The target is a bacterial PqqD family chaperone from lasso peptide biosynthesis: MTNIGMSTQIERNSEVVEALIDGETVMMDIESGNYYGLDLIATRIWQLIEKPLSVQAICSQLLSEYDVSEEQCHQDVIDFINQMAQVRTVTIA

The starting design is an 82-residue minibinder: SFRSLGPTLFEGENLLAGADIKDLDAEEIEAILRFYLKNLKRARRFAEGENGDEEKVEVEEEDIEAIRALVLEYDERRRRRQ

Here is the predicted structure of the unmutated complex.
């Protein structure tokens, strides 16, 4: 349903609280009571969107940090953001 | 390159089969998150070593403090939503 492109802005859901624990992120959704863990790369993406950031900007930063092709980086980020949005940890503008 | 980043989100319910934390007090939630932390550390030690025997897992004070702060913020915020 939601169409995510390179210019789409990604924003943390303000009703999610989180902490960095042993290098990974633990998140708790205040409304639902659900909780989630993010692995190391997912944690890096979460850190990048401390303030709203476009998919393009997220990808640009990850490409500078990891050995991955541009096309694969775009696909991985979009797939991950869709997952985050489905569980309501981020919102999409 | 043919590499993939593979960022992964893990849902908490899969860690503690069907645990519903919205009815738990802060102390109970902290216990769940400490258990999650120990499992995370065990998984990392297994990935680094061939011997998968469970060994004593030390939990760093800074991680414990992070868990407590998270739980306190969560507990405070959920009470205000009442």
């Amino acid at each position: 349903m939601t169409n995510i492109g390179m210019s789409t802005q990604i924003e943390r859901n303000s009703e999610v609280v989180e902490a960095l624990i042993d290098g990974e992120t633990v998140m708790m959704d205040i409304e639902s009571g659900n909780y989630y863990g993010l692995d190391l790369i997912a944690t890096r993406i979460w850190q990048l969107i401390e303030k709203p950031l476009s998919v393009q900007a997220i990808c640009s930063q990850l490409l500078s940090e990891y050995d991955v092709s541009e096309e694969q980086c775009h696909q991985d980020v979009i797939d991950f953001i869709n997952q985050m949005a489905q569980v309501r940890t981020v919102t999409i503008a | 390159s043919f590499r993939s980043l593979g960022p992964t989100l893990f849902e908490g319910e899969n860690l503690l089969a069907g645990a519903d934390i919205k009815d738990l007090d802060a102390e109970e939630i902290e216990a769940i998150l400490r258990f999650y932390l120990k499992n995370l550390k065990r998984a990392r030690r297994f990935a680094e070593g061939e011997n998968g025997d469970e060994e004593k897992v030390e939990v760093e004070e800074e991680d414990i403090e992070a868990i407590r702060a998270l739980v306190l913020e969560y507990d405070e915020r959920r009470r205000r939503r009442q």

The binder covers a long site. Its opening loop lies against the target's helices around Ile41 and Phe80, a short strand pairs with target residues Tyr35 to Gly37, and its helices rest on target strands and loops bearing Val17, Ile21, Asp22 and Met28. Every structure and outcome here reflects a computer model's view of the interface, not a lab measurement. Each round mutates the current lead, initially the starting design, and mutations always refer to the binder.

Does a variant with Ser1 to Gln, Lys41 to Phe and Tyr74 to Trp bind less well than the starting design? Yes, less well, by prediction. Phe41 still touches target Asp22 but has no charge to keep the salt bridge. Trp74 gains hydrogen bonds to the backbone of target Asp29 and Ile30 while leaving Val17, and Gln1 makes no steady contact. The lost charge pair may contribute.

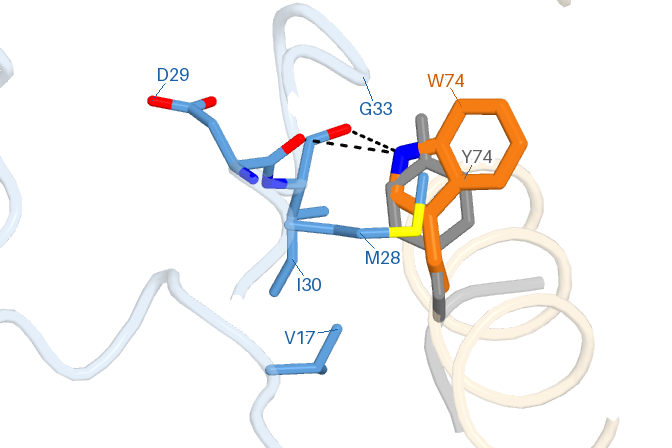
Tyr74 to Trp near target Val17, Met28 and Ile30, with the old side chain gray, the new one orange and target residues blue. In every panel, a dashed line is a polar contact in that particular model; the text follows the consensus of the predictions, so the two can differ.

What do Leu9 to Trp, Leu33 to Tyr and Arg81 to Trp do to affinity? They lower it sharply in the model, which finds no reliable placement for the binder. Leu9 had nestled against target Tyr36, Leu38 and Met84, Arg81 had paired with target Glu15, and Leu33 had only grazed the surface. The bulky rings may not fit, and one removes a useful-looking charge.

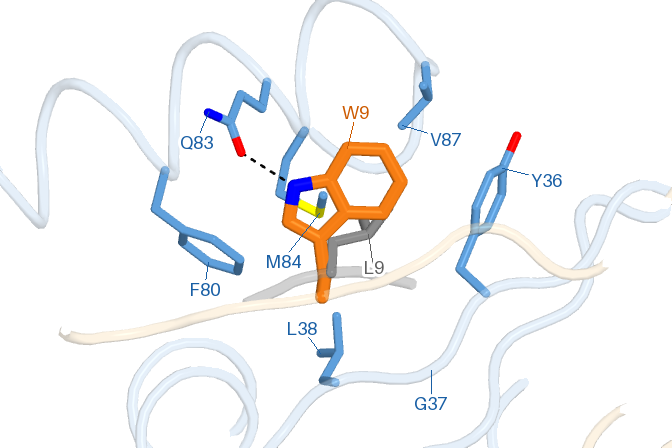
Leu9 to Trp beside target Tyr36, Leu38 and Met84.

With Gly12 to Ala, Ala19 to Pro and Tyr74 to Val, does the binder hold on more tightly? Seemingly not; its predicted grip loosens greatly. Gly12's backbone hydrogen bonds to target Tyr35 vanish, perhaps because alanine cannot bend as glycine does. Little Val74 hardly reaches target Val17, Met28 and Ile30, which the tyrosine covered. Position 19 stays marginal.

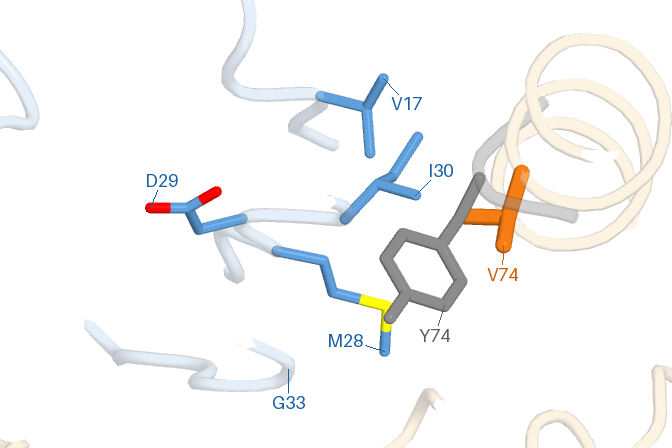
Tyr74 to Val facing target Val17, Met28 and Ile30.

Is the effect of Ser1 to His, Leu5 to Gln and Leu70 to Phe positive, negative or null? Strongly negative for computed affinity. Leu5 had filled a largely hydrophobic pocket formed by target Ile41, Leu62, Tyr66, Val68 and Cys73, whereas polar Gln5 only brushes Ile41. Phe70 keeps the leucine's contacts and adds target Met27, and position 1 was barely involved, so the vacated pocket is the main suspect.

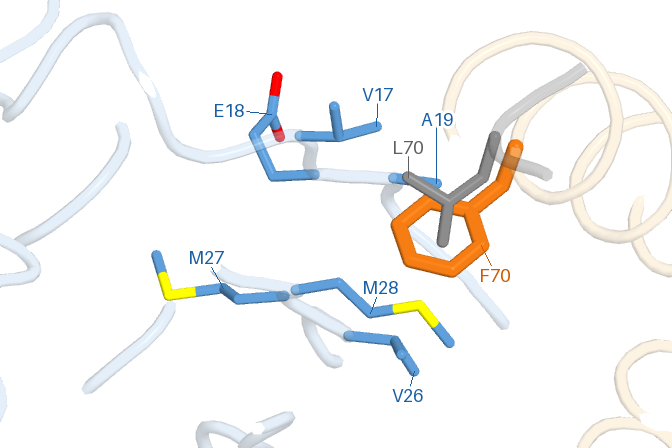
Leu70 to Phe against target Val17, Ala19, Val26 and Met28.

Does the variant with Leu5 to Pro, Lys41 to Glu and Arg78 to Lys bind less well? Yes, far less well by prediction, with no trustworthy bound structure. Proline lacks both leucine's reach into the pocket and a backbone NH, which may matter for the hydrogen bond to target Asp76. Glu41 would put like charges together at target Asp22. Arg78 had scarcely met the target.

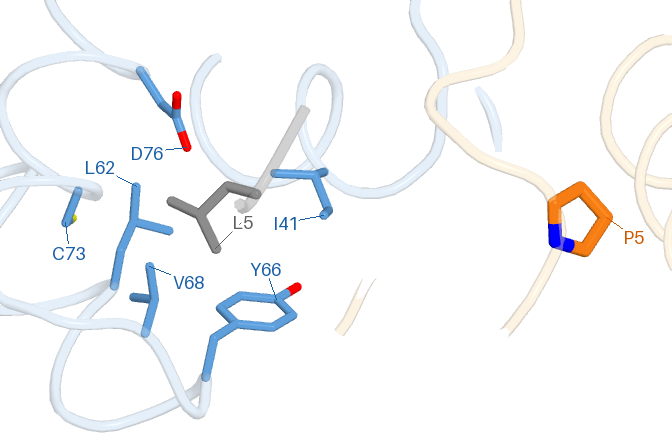
Leu5 to Pro, overlaid on the earlier pose, with target Ile41, Leu62 and Tyr66.

What happens to affinity with Phe2 to Asn, Phe10 to Val and Ile32 to Gln? Predicted affinity rises, and this becomes the current lead. Val10 keeps the backbone pairing with target Gly37, position 2 still has no steady partner, and Gln32 touches target Tyr35 less than isoleucine did. Binder Glu13 gains a backbone hydrogen bond to Tyr35 as Gly12 loses one. Valine's preference for strands might help, but the contacts don't explain the gain.

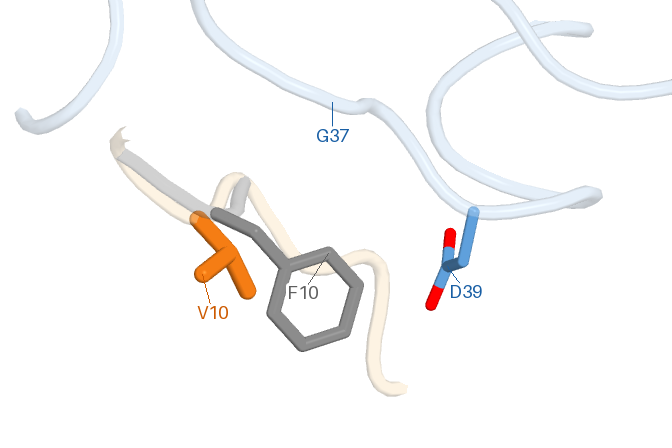
Phe10 to Val alongside target Gly37 and Asp39.

Do Glu11 to Leu, Ala19 to Pro and Ile21 to Ala give a tighter hold? Seemingly not; the modelled grip loosens. Leu11 rests on target Tyr36 as glutamate did, and Pro19 skims target Tyr35. Ala21 loses touch with Tyr35 but forms a backbone hydrogen bond with target Gly33. Binder Glu13's new bond to Tyr35 also goes, though no single mutation can be blamed.

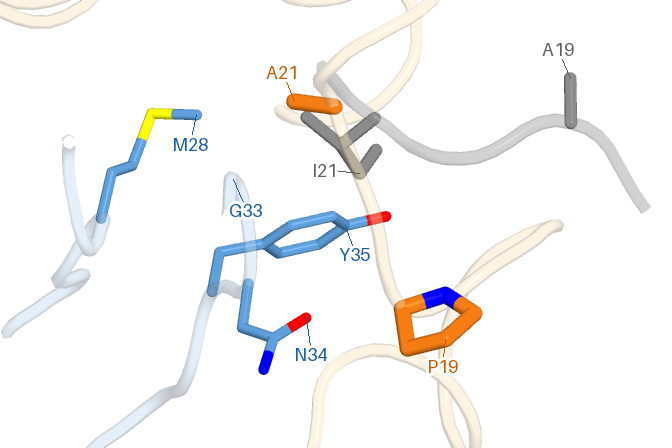
Ile21 to Ala and Ala19 to Pro near target Gly33 and Tyr35.

Are Arg3 to Ala, Phe46 to Glu and Asp63 to Glu positive, negative or null for affinity? About null in the prediction, so the lead stays. Position 3 only grazes the target and position 46 has no steady contact. Glu63 stays on target Ile21 and remains near the like charge of target Asp22, but loses aspartate's hydrogen bond to that residue's backbone. That bond appears dispensable here.

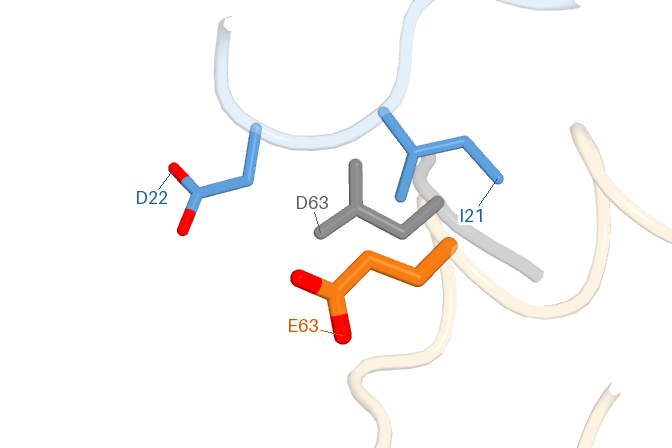
Asp63 to Glu next to target Ile21 and Asp22.

Does a binder carrying Val10 to Pro, Asp63 to Glu and Arg77 to Glu bind less well? Yes, it is predicted to bind much less well, and in a different pose where none of the three makes steady contact. Proline has no backbone NH for the strand pairing that joined Val10 to target Gly37. Glu77 reverses the charge that paired with target Glu15. Since Glu63 was tolerated in the previous round, the other two are likelier causes.

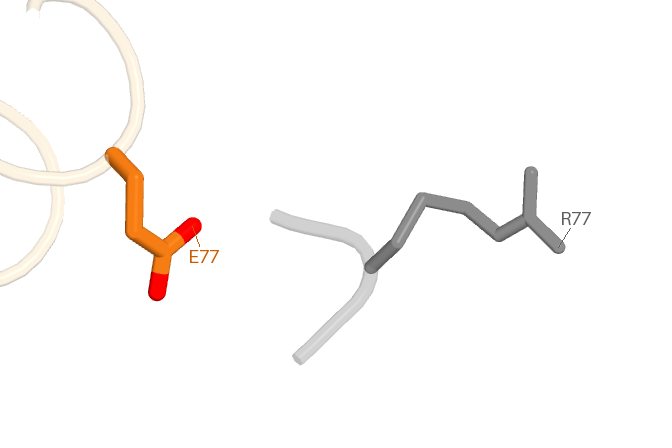
Arg77 to Glu, with the old binder overlaid on the new pose and no target residue close enough to draw.

What do Ser4 to Lys, Pro7 to Tyr and Glu73 to Gly do to affinity? They lower the computed affinity greatly, and the binder shifts. Pro7 had sat against target Ile41, Ala42, Ile45 and Phe80; Tyr7 keeps only Ile41, suggesting it is too big. Lys4 loses serine's hydrogen bond to target Asp76, and Gly73 gives up target Val17. Binder Leu5 also slips partly out of its pocket.

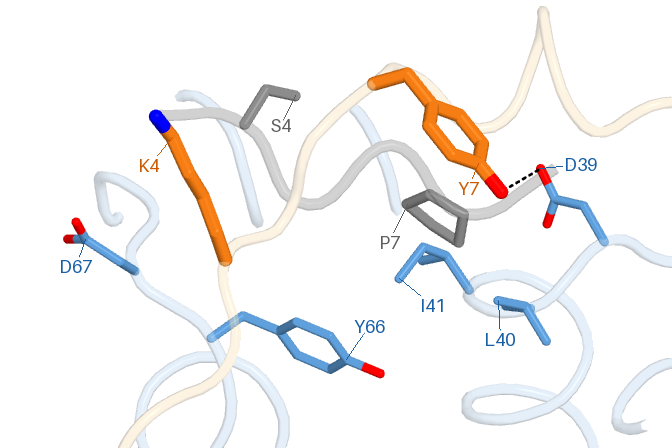
Pro7 to Tyr and Ser4 to Lys, with the old binder overlaid on the new pose, near target Ile41 and Asp67.

Does the binder cling more tightly with Leu37 to Glu, Ala66 to Leu and Leu70 to Asn? Seemingly not; its predicted grip is far looser, with no dependable pose. Leu37 had covered target Ile21, and Leu70 a patch including target Val17, Ala19, Val26 and Met28. Polar replacements probably suit these greasy surfaces poorly, while Leu66 adds bulk where alanine just brushed the target.

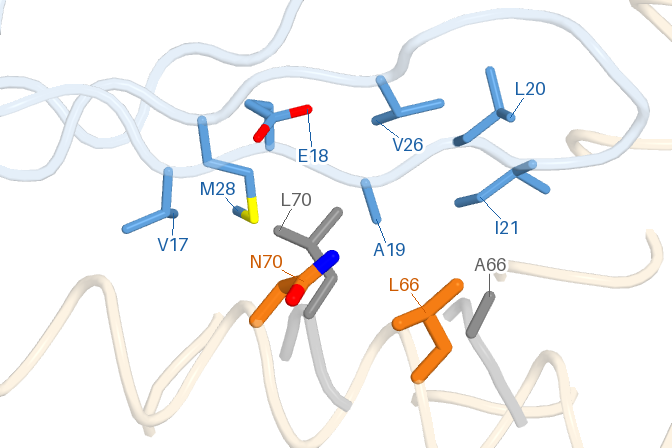
Leu70 to Asn and Ala66 to Leu, overlaid on the earlier pose, with target Val17, Ile21 and Val26.

Is the effect of Ser1 to Gln, Pro7 to Val and Ile29 to Leu positive, negative or null? Negative for modelled affinity. Val7 touches the same target residues as proline, Leu29 still meets target Met28, and Gln1 loses only faint contacts. These say little about the drop. Binder Leu5 does lose target Leu62, so proline's rigidity may help seat the loop.

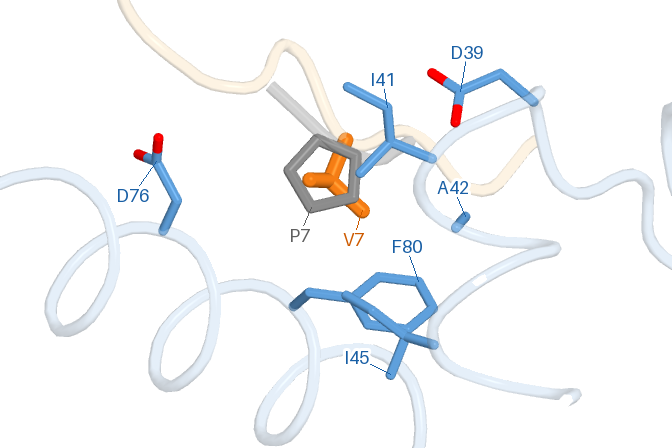
Pro7 to Val among target Ile41, Ala42, Ile45 and Phe80.

Do Leu9 to Phe, Lys22 to Glu and Leu37 to Arg make the binder bind less well? Yes, far less well, says the prediction, which cannot place it with confidence. In the current lead, Leu9 contacts target Tyr36, Leu38, Met84 and Val87, Lys22 touches target Ser32, and Leu37 meets target Ile21. An aromatic at 9 and a charge at 37 have each now appeared twice in such a result, always alongside other mutations.

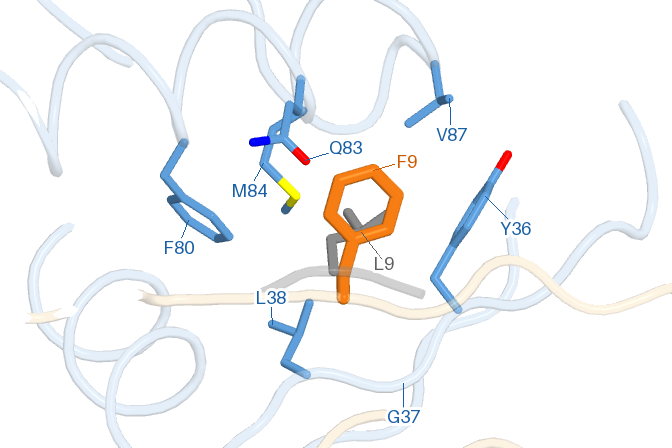
Leu9 to Phe beside target Tyr36, Leu38, Met84 and Val87.

How does affinity respond to Leu5 to Phe, Ile29 to Ala and Arg78 to Gln? It falls steeply in the model. Phe5 touches the same pocket residues as leucine but loses the backbone hydrogen bond to target Asp76, hinting that the ring displaces the loop. Ala29 no longer reaches target Met28. Gln78's new hydrogen bond to the backbone of target Ile30 does not rescue the variant.

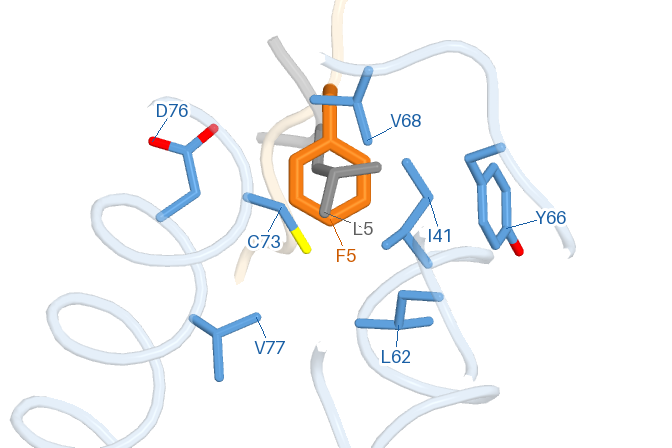
Leu5 to Phe among target Ile41, Leu62, Tyr66 and Asp76.

With Glu11 to Asp, Gln32 to Asn and Leu40 to Tyr, is the hold any tighter? Seemingly not; the computed grip slackens. Tyr40 gains a hydrogen bond to target Glu24, and Asp11 stays on target Tyr36. But the shorter Asn32 loses its light touch on target Tyr35, as binder Glu13 and Tyr36 lose their own contacts with it. That loosening may outweigh the new bond.

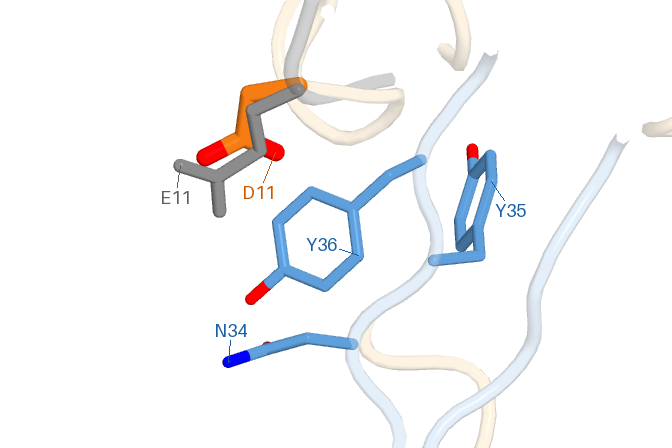
Glu11 to Asp near target Asn34, Tyr35 and Tyr36.

Do Pro7 to Ile, Thr8 to Ile and Ile67 to Ala have a positive, negative or null effect? A negative one on predicted affinity. Ile7 reaches further, adding target Asp76 and Val77, yet binder Leu5 again loses target Leu62. Ile8 keeps the backbone bonds to target Asp39 but lacks threonine's hydroxyl and its hydrogen bond. Ala67 nearly lets go of target Ile21.

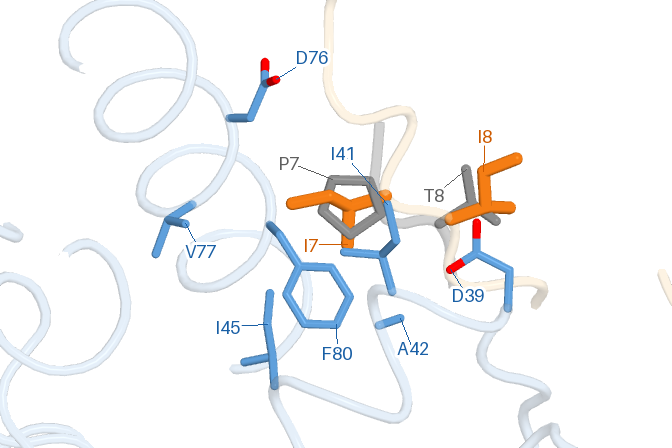
Pro7 to Ile and Thr8 to Ile beside target Asp39, Ile41 and Phe80.

Does the variant with Ile21 to Ala, Ala43 to Arg and Lys56 to Asp bind less well than the current lead? No, it is predicted to bind better, and it takes the lead. Ala21 keeps target Gly33 and releases target Tyr35, while positions 43 and 56 have no steady contact before or after. The contacts leave this gain unexplained, and Ala21 also appeared in a weaker variant, so it cannot take the credit alone.

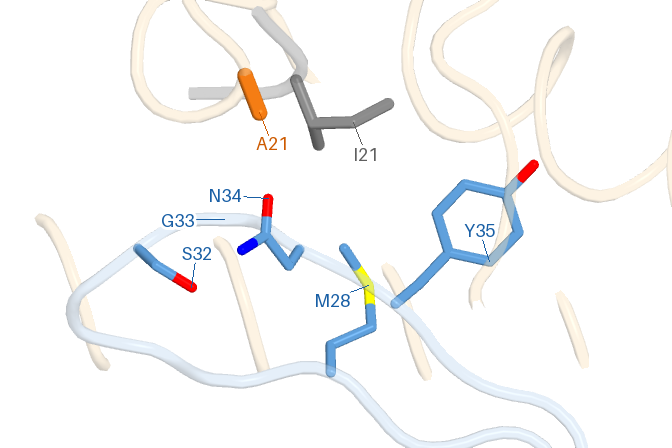
Ile21 to Ala near target Gly33 and Tyr35.

That design is the best overall, with a confidently predicted interface. It carries Phe2 to Asn, Phe10 to Val, Ile21 to Ala, Ile32 to Gln, Ala43 to Arg and Lys56 to Asp: SNRSLGPTLVEGENLLAGADAKDLDAEEIEAQLRFYLKNLKRRRRFAEGENGDEEDVEVEEEDIEAIRALVLEYDERRRRRQ

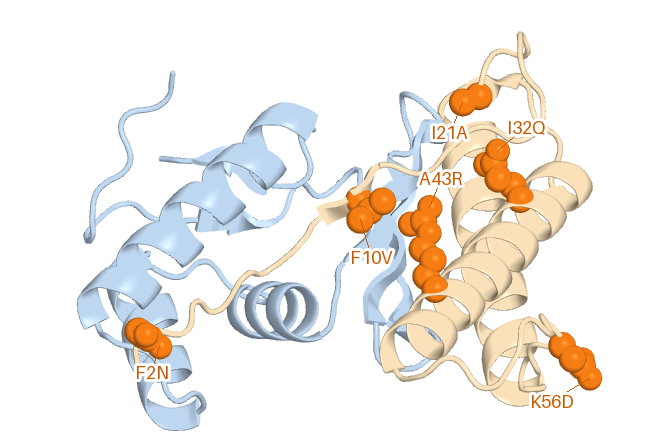
The final complex, with the target pale blue, the binder pale orange and side chains that differ from the start as orange spheres.

So what does this target want? Mutations came in groups, so each preference is an inference. The predictions favor leucine at binder position 5 for the pocket around target Leu62, proline at 7 against target Ile41 and Phe80, threonine at 8 for target Asp39, and leucine at 9 beside target Met84. They favor an intact strand pairing with the target, with valine at 10 and glycine at 12.

On the binder's helices, they favor hydrophobic side chains at 29, 37, 67 and 70, and tyrosine at 74, to cover target Val17, Ile21, Val26, Met28 and Ile30. Positive charges suit the acidic rim, where binder Lys41 and Arg44 meet target Asp22, and binder Arg77 and Arg81 meet target Glu15.

The predictions argue against aromatic rings at binder positions 5, 7 and 9, proline in the strand, polar residues on the hydrophobic patches, and reversed charges at the salt bridges. Both predicted gains left the main anchors alone and changed residues at the edge of the interface or away from it.